User: The target is acyl carrier protein from Eubacteriales: MLEEKIKTILCEMQNINPKDITLKTNLIRDIEMSSIEVMNLCGIIEENFDVEILDEDIITIQTVEDIVSYVKGKMENIV
The starting nanobody, numbered sequentially like the target, is: QVQLVESGGGLVQAGGSLRLSCAASGFTRRPRVQYWYRQAPGKEREWVAAIDRSGSITEYADSVKGRFTISRDNAKNTVYLQMNSLKPEDTAVYYCYVELRLEYWGQGTQVTVSA

Here is the predicted structure of the unmutated complex.
Amino acid sequence: MLEEKIKTILCEMQNINPKDITLKTNLIRDIEMSSIEVMNLCGIIEENFDVEILDEDIITIQTVEDIVSYVKGKMENIV
Amino acid sequence: QVQLVESGGGLVQAGGSLRLSCAASGFTRRPRVQYWYRQAPGKEREWVAAIDRSGSITEYADSVKGRFTISRDNAKNTVYLQMNSLKPEDTAVYYCYVELRLEYWGQGTQVTVSA
């Protein structure tokens, strides 16, 4: 499940308990990730799912749900 | 395959400057973040600085803020660490580092700062 894989990546990267996050969890406000940490997460996701996250789209990624939806859309559009 | 190669280390007197380089090759995708770490004798590796792919977002460890500047030249696929006002405490092996699916470390370059 894509959601479960993305949560696992985030929790391992940030060393947090999966029970402490939801789809509504905000990366900066709730987890207190810095801009560099958000960028690093995006790069790890790109590598794991072989997708490209456009630089202009990163600013739209605020919650766990935003990541899941973005990656899902990219994977559904891969030929 | 993937390589990170540091250069520019050496011996310098306290108050002096050095510029380190990290040349990256073999990545399918240009890493979103590249880091500098250092390891002093008898200590654990510690983070020094980070830079994003564009070069516009940087972060520094408190111990180096105001003295070190991380930058990059994307045409050369190279990240730099400009180290100014060097102190003996900055003596360490400096590593560049990328985290993707795997962790990638360079071989390290020695920086020695004499009193």

Model: All structures and binding effects here are computed predictions rather than laboratory measurements.

User: What is the expected effect of Ala50Leu, in CDR2?

Model: It is expected to diminish binding. The binder's Ala50 rests against the target's Ile36, and with leucine the complex cannot be placed reliably. There may be too little room for the larger side chain. The starting design remains the incumbent.

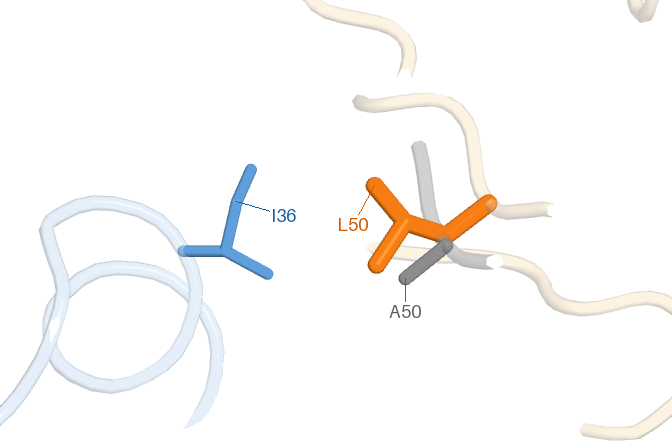
Ala50Leu beside target Ile36, with the old side chain gray, the new one orange and target residues blue. Here and below, any dashes link polar atoms that lie close in one sampled model; only those that persist from model to model count as bonds in the text.

User: Which binds more tightly, the CDR1 variant Val33Ala or the incumbent?

Model: The variant, by prediction, and it becomes the incumbent. Valine touches the target's Ile36, Met39 and Asn40, alanine only Asn40. However, the binder's Tyr35 now reaches Ile36 and its Asp52 reaches Met39, while its Arg29 loses a salt bridge to target Glu47. A smaller side chain may let its neighbors settle closer.

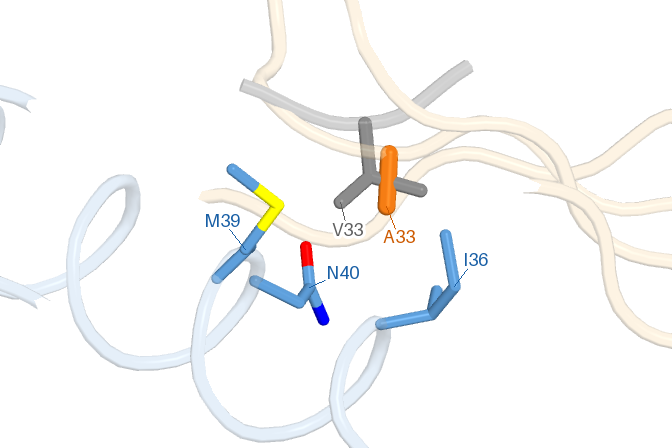
Val33Ala with target Ile36, Met39 and Asn40.

User: Do Arg29Gln and Arg32His, both in CDR1, make a weaker or stronger partner?

Model: Much weaker, the prediction suggests, with no dependable binding arrangement. The binder's Arg29 forms a salt bridge to target Asp50. Its Arg32 bridges to target Glu46 and Asp55, hydrogen-bonds to the Ile53 backbone and lies along Met39, Cys42, Gly43 and Ile58. Losing positive charge against this acidic patch is a plausible cause, though the mutations cannot be separated.

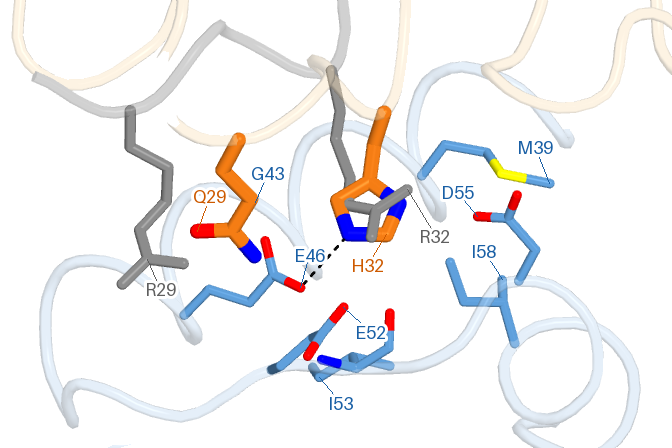
Arg29Gln and Arg32His near target Glu46, Ile53 and Asp55.

User: Does Tyr35Ser, just past CDR1, improve, impair or maintain binding?

Model: It likely impairs predicted binding. Tyrosine touches the target's Ile36 and Asn40 and hydrogen-bonds to the latter. Serine keeps a hydroxyl but seems too short to hold any lasting contact, and the binder's Ala33 also loses Asn40.

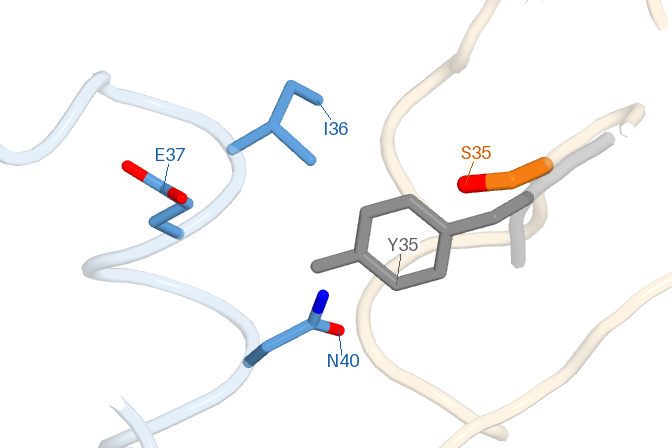
Tyr35Ser with target Ile36, Glu37 and Asn40.

User: Is Ile57Leu in CDR2, with Glu103Arg in CDR3, harmful or helpful?

Model: Helpful, according to the model, and both carry forward. Leu57 keeps isoleucine's contact with target Ile36 but not Met39, and the binder's Tyr35 and Asp52 lose their contacts with Ile36 and Met39, respectively. Glu103 has no stable partner, whereas arginine hydrogen-bonds to the backbone of target Glu12. Positive charge may suit this acidic target, but neither mutation can take sole credit.

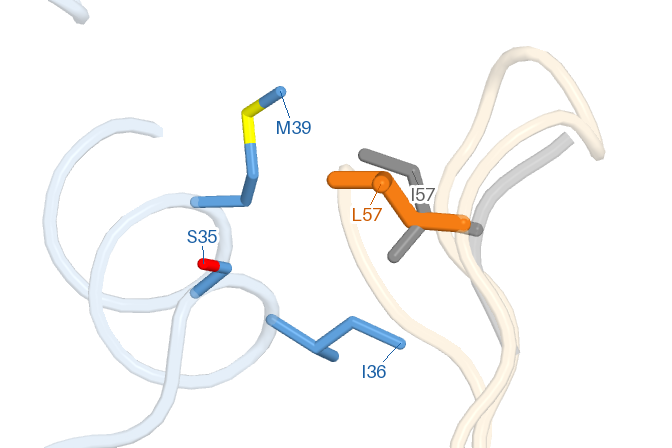
Ile57Leu with target Ser35, Ile36 and Met39.

User: Does Glu59Val in CDR2, with Glu99Asn in CDR3, improve affinity?

Model: No, predicted affinity drops. Glu59 hydrogen-bonds to target Ser34 and the Ile36 backbone; valine cannot, and merely touches Ile36. Position 99 trades contact with target Ile44 for a backbone hydrogen bond to Asn40. The binder's Arg101 loses its backbone bond to target Glu47 and its contact with Asn48. New contacts nearby apparently do not compensate.

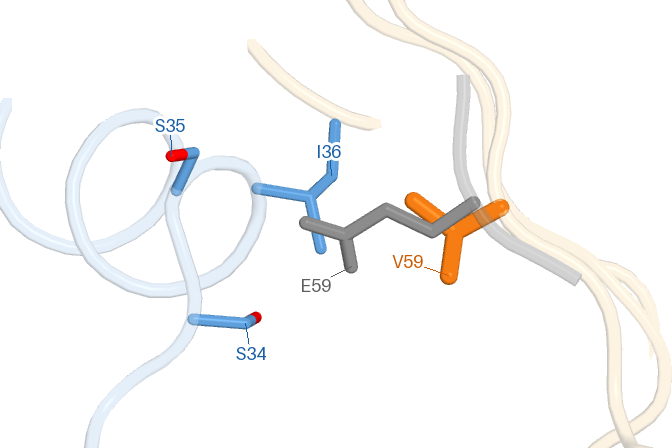
Glu59Val with target Ser34, Ser35 and Ile36.

User: What should I expect from Tyr35Phe with the CDR3 mutation Leu100Pro?

Model: Binding is expected to diminish sharply, and no trustworthy pose emerges. In the incumbent, Tyr35 only grazes target Ile36, Glu37 and Asn40, while Leu100 leans on Glu47. Phenylalanine removes a hydroxyl and proline constrains the loop's backbone; either could be responsible.

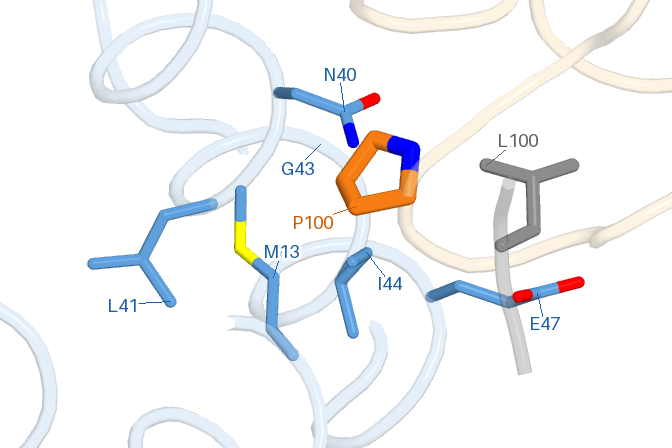
Leu100Pro laid onto the earlier design's pose, near target Gly43, Ile44 and Glu47.

User: Which binds more tightly, the incumbent or a variant with Arg32Gln and, in CDR3, Arg101His?

Model: The incumbent is predicted to, by far; the variant's placement is uncertain. Glutamine cannot replace Arg32's salt bridges to target Glu46 and Asp55. Arg101, which touches target Glu47 and Asn48, becomes a shorter, mostly neutral residue. Lost charge again seems a reasonable explanation.

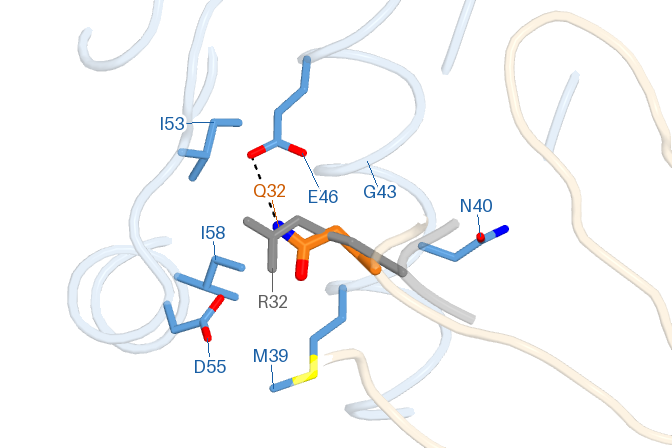
Arg32Gln near target Glu46, Ile53 and Asp55.

User: Is Arg29Leu alone a weaker or stronger partner?

Model: Much weaker, it appears from the model. Arginine lies against target Glu46 and Glu47 and forms a salt bridge with Asp50. Leucine holds no consistent contact, and the binder's Arg101 loses target Asn48. A hydrocarbon side chain has little to offer these carboxylates.

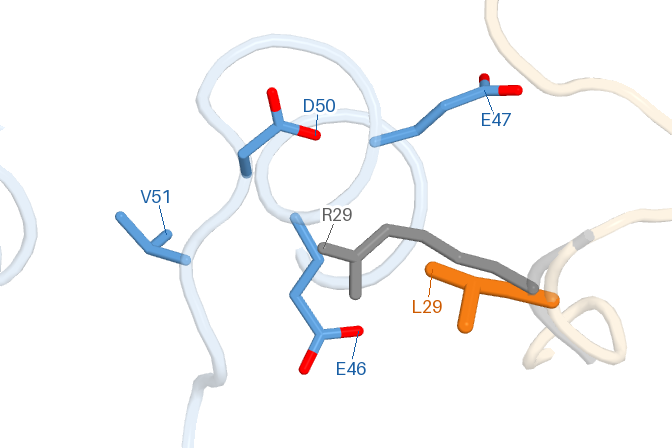
Arg29Leu with target Glu46, Glu47, Asp50 and Val51.

User: Does Glu99Asn by itself improve, impair or maintain binding?

Model: It likely maintains predicted binding, so the incumbent stays. Glutamate rests on target Ile44, while asparagine just brushes Met13, Asn40 and Ile44. The binder's Arg29 regains its salt bridge to target Glu47, but Leu100's contact and Arg101's backbone bond with that residue go. This suggests the earlier decline with Glu59Val owes more to the valine.

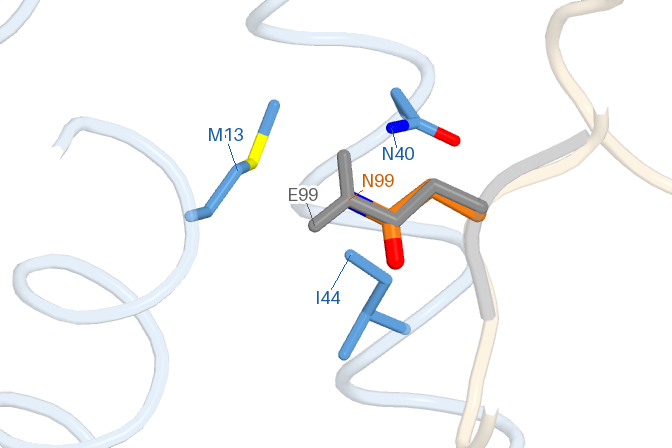
Glu99Asn with target Met13, Asn40 and Ile44.

User: Are Tyr35Asn and Arg103Tyr together harmful or helpful?

Model: Very harmful, by prediction, leaving no reliable pose. The pair removes the ring that skims target Ile36, Glu37 and Asn40, along with the arginine that bonds to the Glu12 backbone. Lost bulk, lost charge or both may matter.

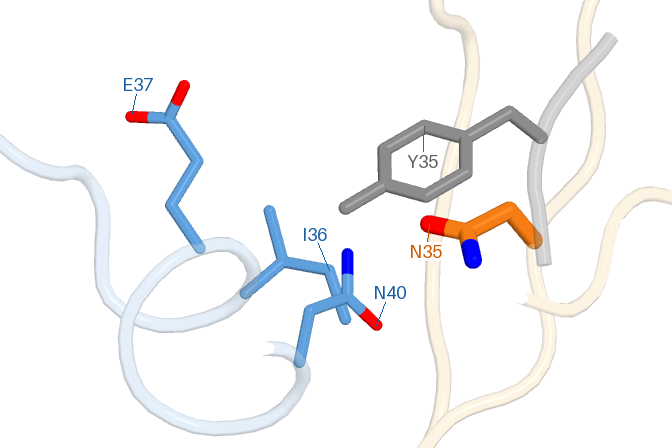
Tyr35Asn with target Ile36, Glu37 and Asn40.

User: Does Arg29Lys with Glu59Ile improve affinity?

Model: No, computed affinity drops steeply. Lysine keeps the charge but loses the salt bridge to target Asp50, only glancing off Glu46, Glu47 and Val51. Isoleucine still touches target Ile36 but forfeits Glu59's hydrogen bonds to Ser34 and the Ile36 backbone. Arginine's reach and forked tip may matter, though both positions lose polar bonds here.

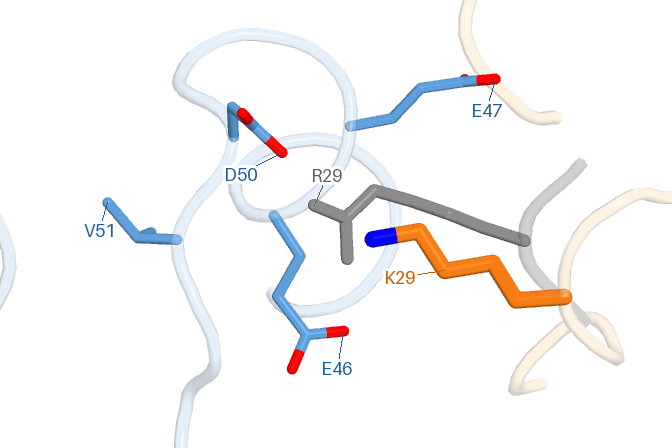
Arg29Lys with target Glu46, Glu47, Asp50 and Val51.

User: What is the expected effect of Glu99Asn with Leu100His?

Model: The pair is expected to enhance binding and joins the incumbent. Histidine keeps leucine's contact with target Glu47 and adds a hydrogen bond. Asn99 still touches target Ile44, and its backbone bonds to Asn40. The binder's Arg29 regains its bridge to Glu47, while Arg101 loses its backbone bond there and its contact with target Asn48. Since Glu99Asn alone is neutral, histidine probably supplies the gain, perhaps with asparagine's help.

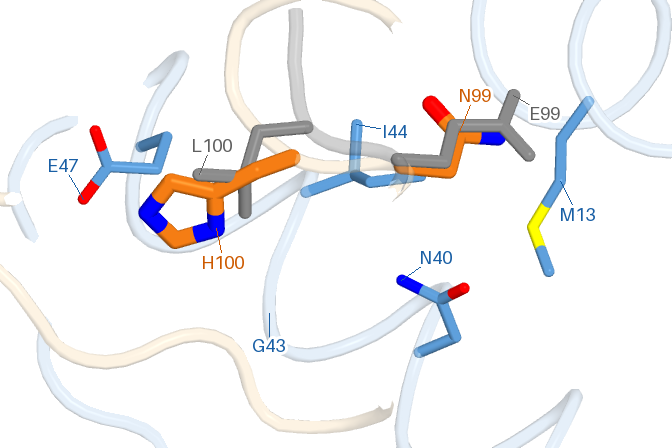
Glu99Asn and Leu100His near target Asn40, Ile44 and Glu47.

User: Which binds more tightly, Asn99Ala or the incumbent?

Model: The incumbent, by a wide predicted margin. Alanine makes only faint contact with target Asn40 and Ile44, the backbone hydrogen bond disappears, and the binder's Arg32 fits less closely against target Glu46. Glutamate and asparagine are both tolerated, so a larger, polar side chain may help position this loop.

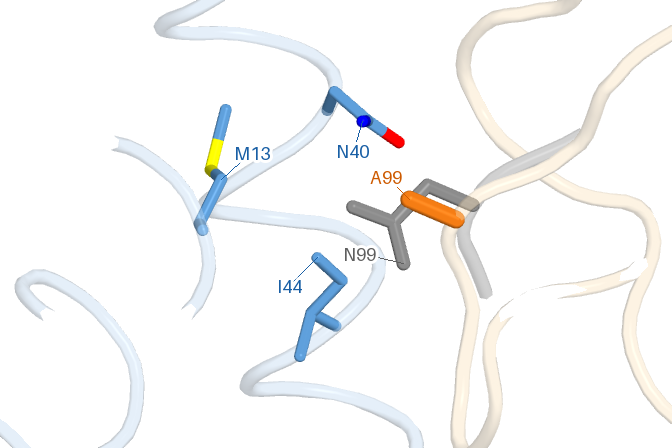
Asn99Ala with target Met13, Asn40 and Ile44.

User: Is Arg29Thr a weaker or stronger partner?

Model: Far weaker, as modelled. Threonine hydrogen-bonds to target Glu47, but arginine offers salt bridges to both Glu47 and Asp50 and also lies against Glu46. A short, neutral side chain seems a poor substitute, even with new contacts from CDR2 to target Ser35 and Met39.

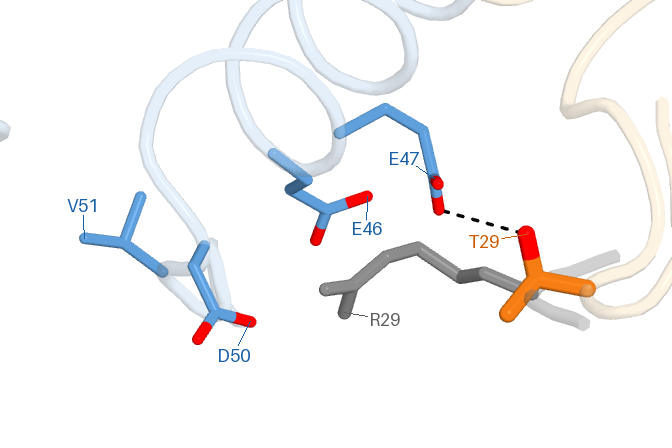
Arg29Thr with target Glu46, Glu47, Asp50 and Val51.

User: With the altered CDR3 in place, does Arg29Leu improve, impair or maintain binding?

Model: It likely impairs predicted binding severely, and this time the pose itself is in doubt. Leucine cannot pair with target Glu47 or Asp50, and the CDR3 mutations apparently do not make arginine dispensable.

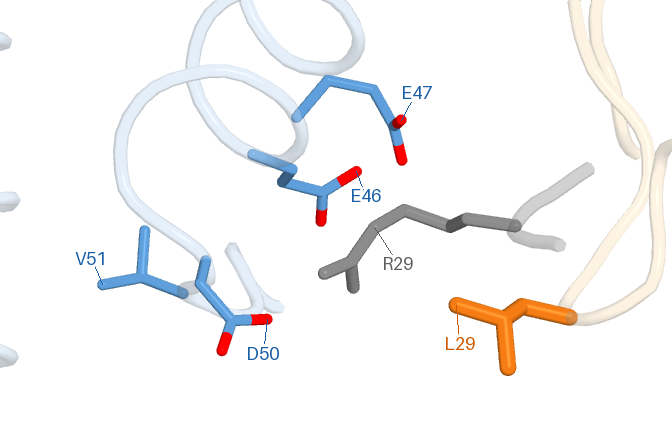
Arg29Leu laid onto the earlier design's pose, near target Glu46, Glu47 and Asp50.

User: Are the reversions Leu57Ile and His100Leu harmful or helpful together?

Model: Harmful, the model indicates. Isoleucine adds target Met39 to the Ile36 contact, the binder's Tyr35 reaches Ile36, and its Glu59 bonds to the backbone of target Ser35. But Leu100 touches target Glu47 without histidine's hydrogen bond. That loss may outweigh the added contacts, although both positions change.

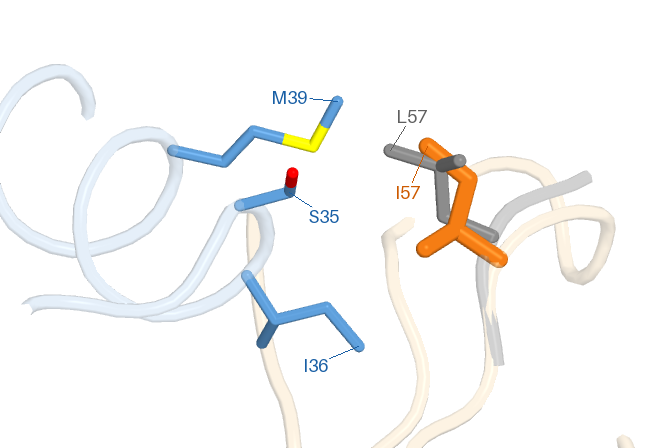
Leu57Ile with target Ser35, Ile36 and Met39.

User: Does Asp52Ser in CDR2, with His100Leu, improve affinity?

Model: No, predicted affinity falls greatly. Aspartate and serine alike only skirt target Ile36 and Met39. Position 100 again loses its hydrogen bond to target Glu47, the binder's Asn99 loses its backbone bond to target Asn40, and its Arg32 loosens against Glu46. Asp52 might help shape its loop, but its own contacts do not explain so large a fall.

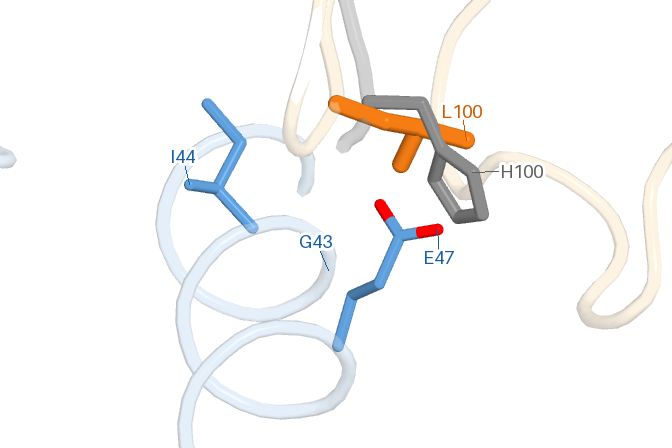
His100Leu with target Gly43, Ile44 and Glu47.

User: What should I expect from Arg29Ser with Arg32Gln?

Model: Binding is expected to diminish drastically, with no credible placement on the target. Two shorter, neutral residues replace the arginines that form salt bridges to target Glu46, Glu47, Asp50 and Asp55, probably removing the binder's main anchor.

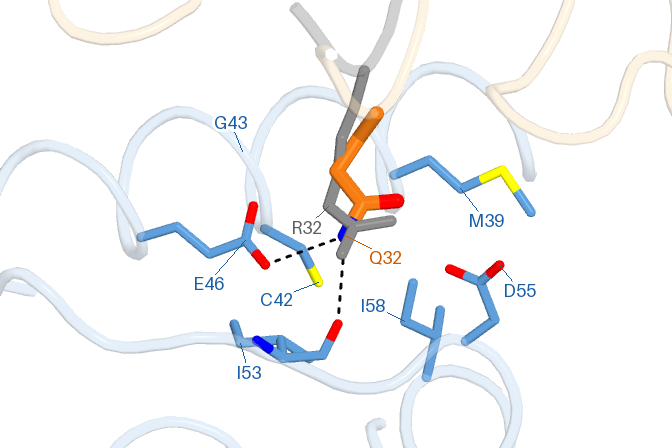
Arg32Gln near target Met39, Glu46, Ile53 and Asp55.

User: Which design is best overall?

Model: The incumbent, carrying Val33Ala, Ile57Leu, Glu99Asn, Leu100His and Glu103Arg. It is predicted to bind far better than the starting design, with a confidently modelled interface.

Its sequence is: QVQLVESGGGLVQAGGSLRLSCAASGFTRRPRAQYWYRQAPGKEREWVAAIDRSGSLTEYADSVKGRFTISRDNAKNTVYLQMNSLKPEDTAVYYCYVNHRLRYWGQGTQVTVSA

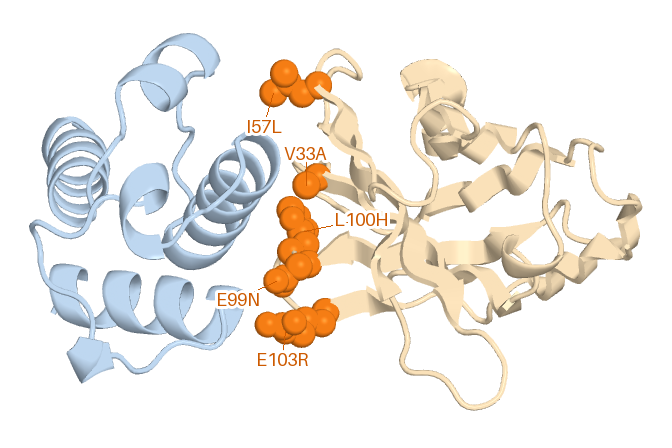
The final complex, with the target pale blue, the binder pale orange and side chains that differ from the start as orange spheres.

User: What does this target want from a binder?

Model: The predictions favor two CDR1 arginines facing its acidic patch: Arg29 for target Glu47 and Asp50, and Arg32 for Glu46, Asp55 and the Ile53 backbone. Every variant replacing either fares far worse, though Arg32 is never changed alone.

Around target Ile36 and Asn40, they favor small side chains at binder positions 33 and 50, tyrosine at 35 and a hydrophobic residue such as leucine at 57. Glu59 supplies hydrogen bonds to target Ser34 and the Ile36 backbone. In CDR3, they favor Asn99 beside target Asn40 and Ile44, with His100 bonding to Glu47. Arg101 against that same glutamate and Arg103 at the target's Glu12 backbone also appear worth keeping, on evidence from paired mutations.

They disfavor neutralizing the CDR1 arginines, enlarging position 50, shrinking 35 or 99 to serine or alanine, respectively, and exchanging the hydrogen bonds at 59 or 100 for purely hydrophobic contact.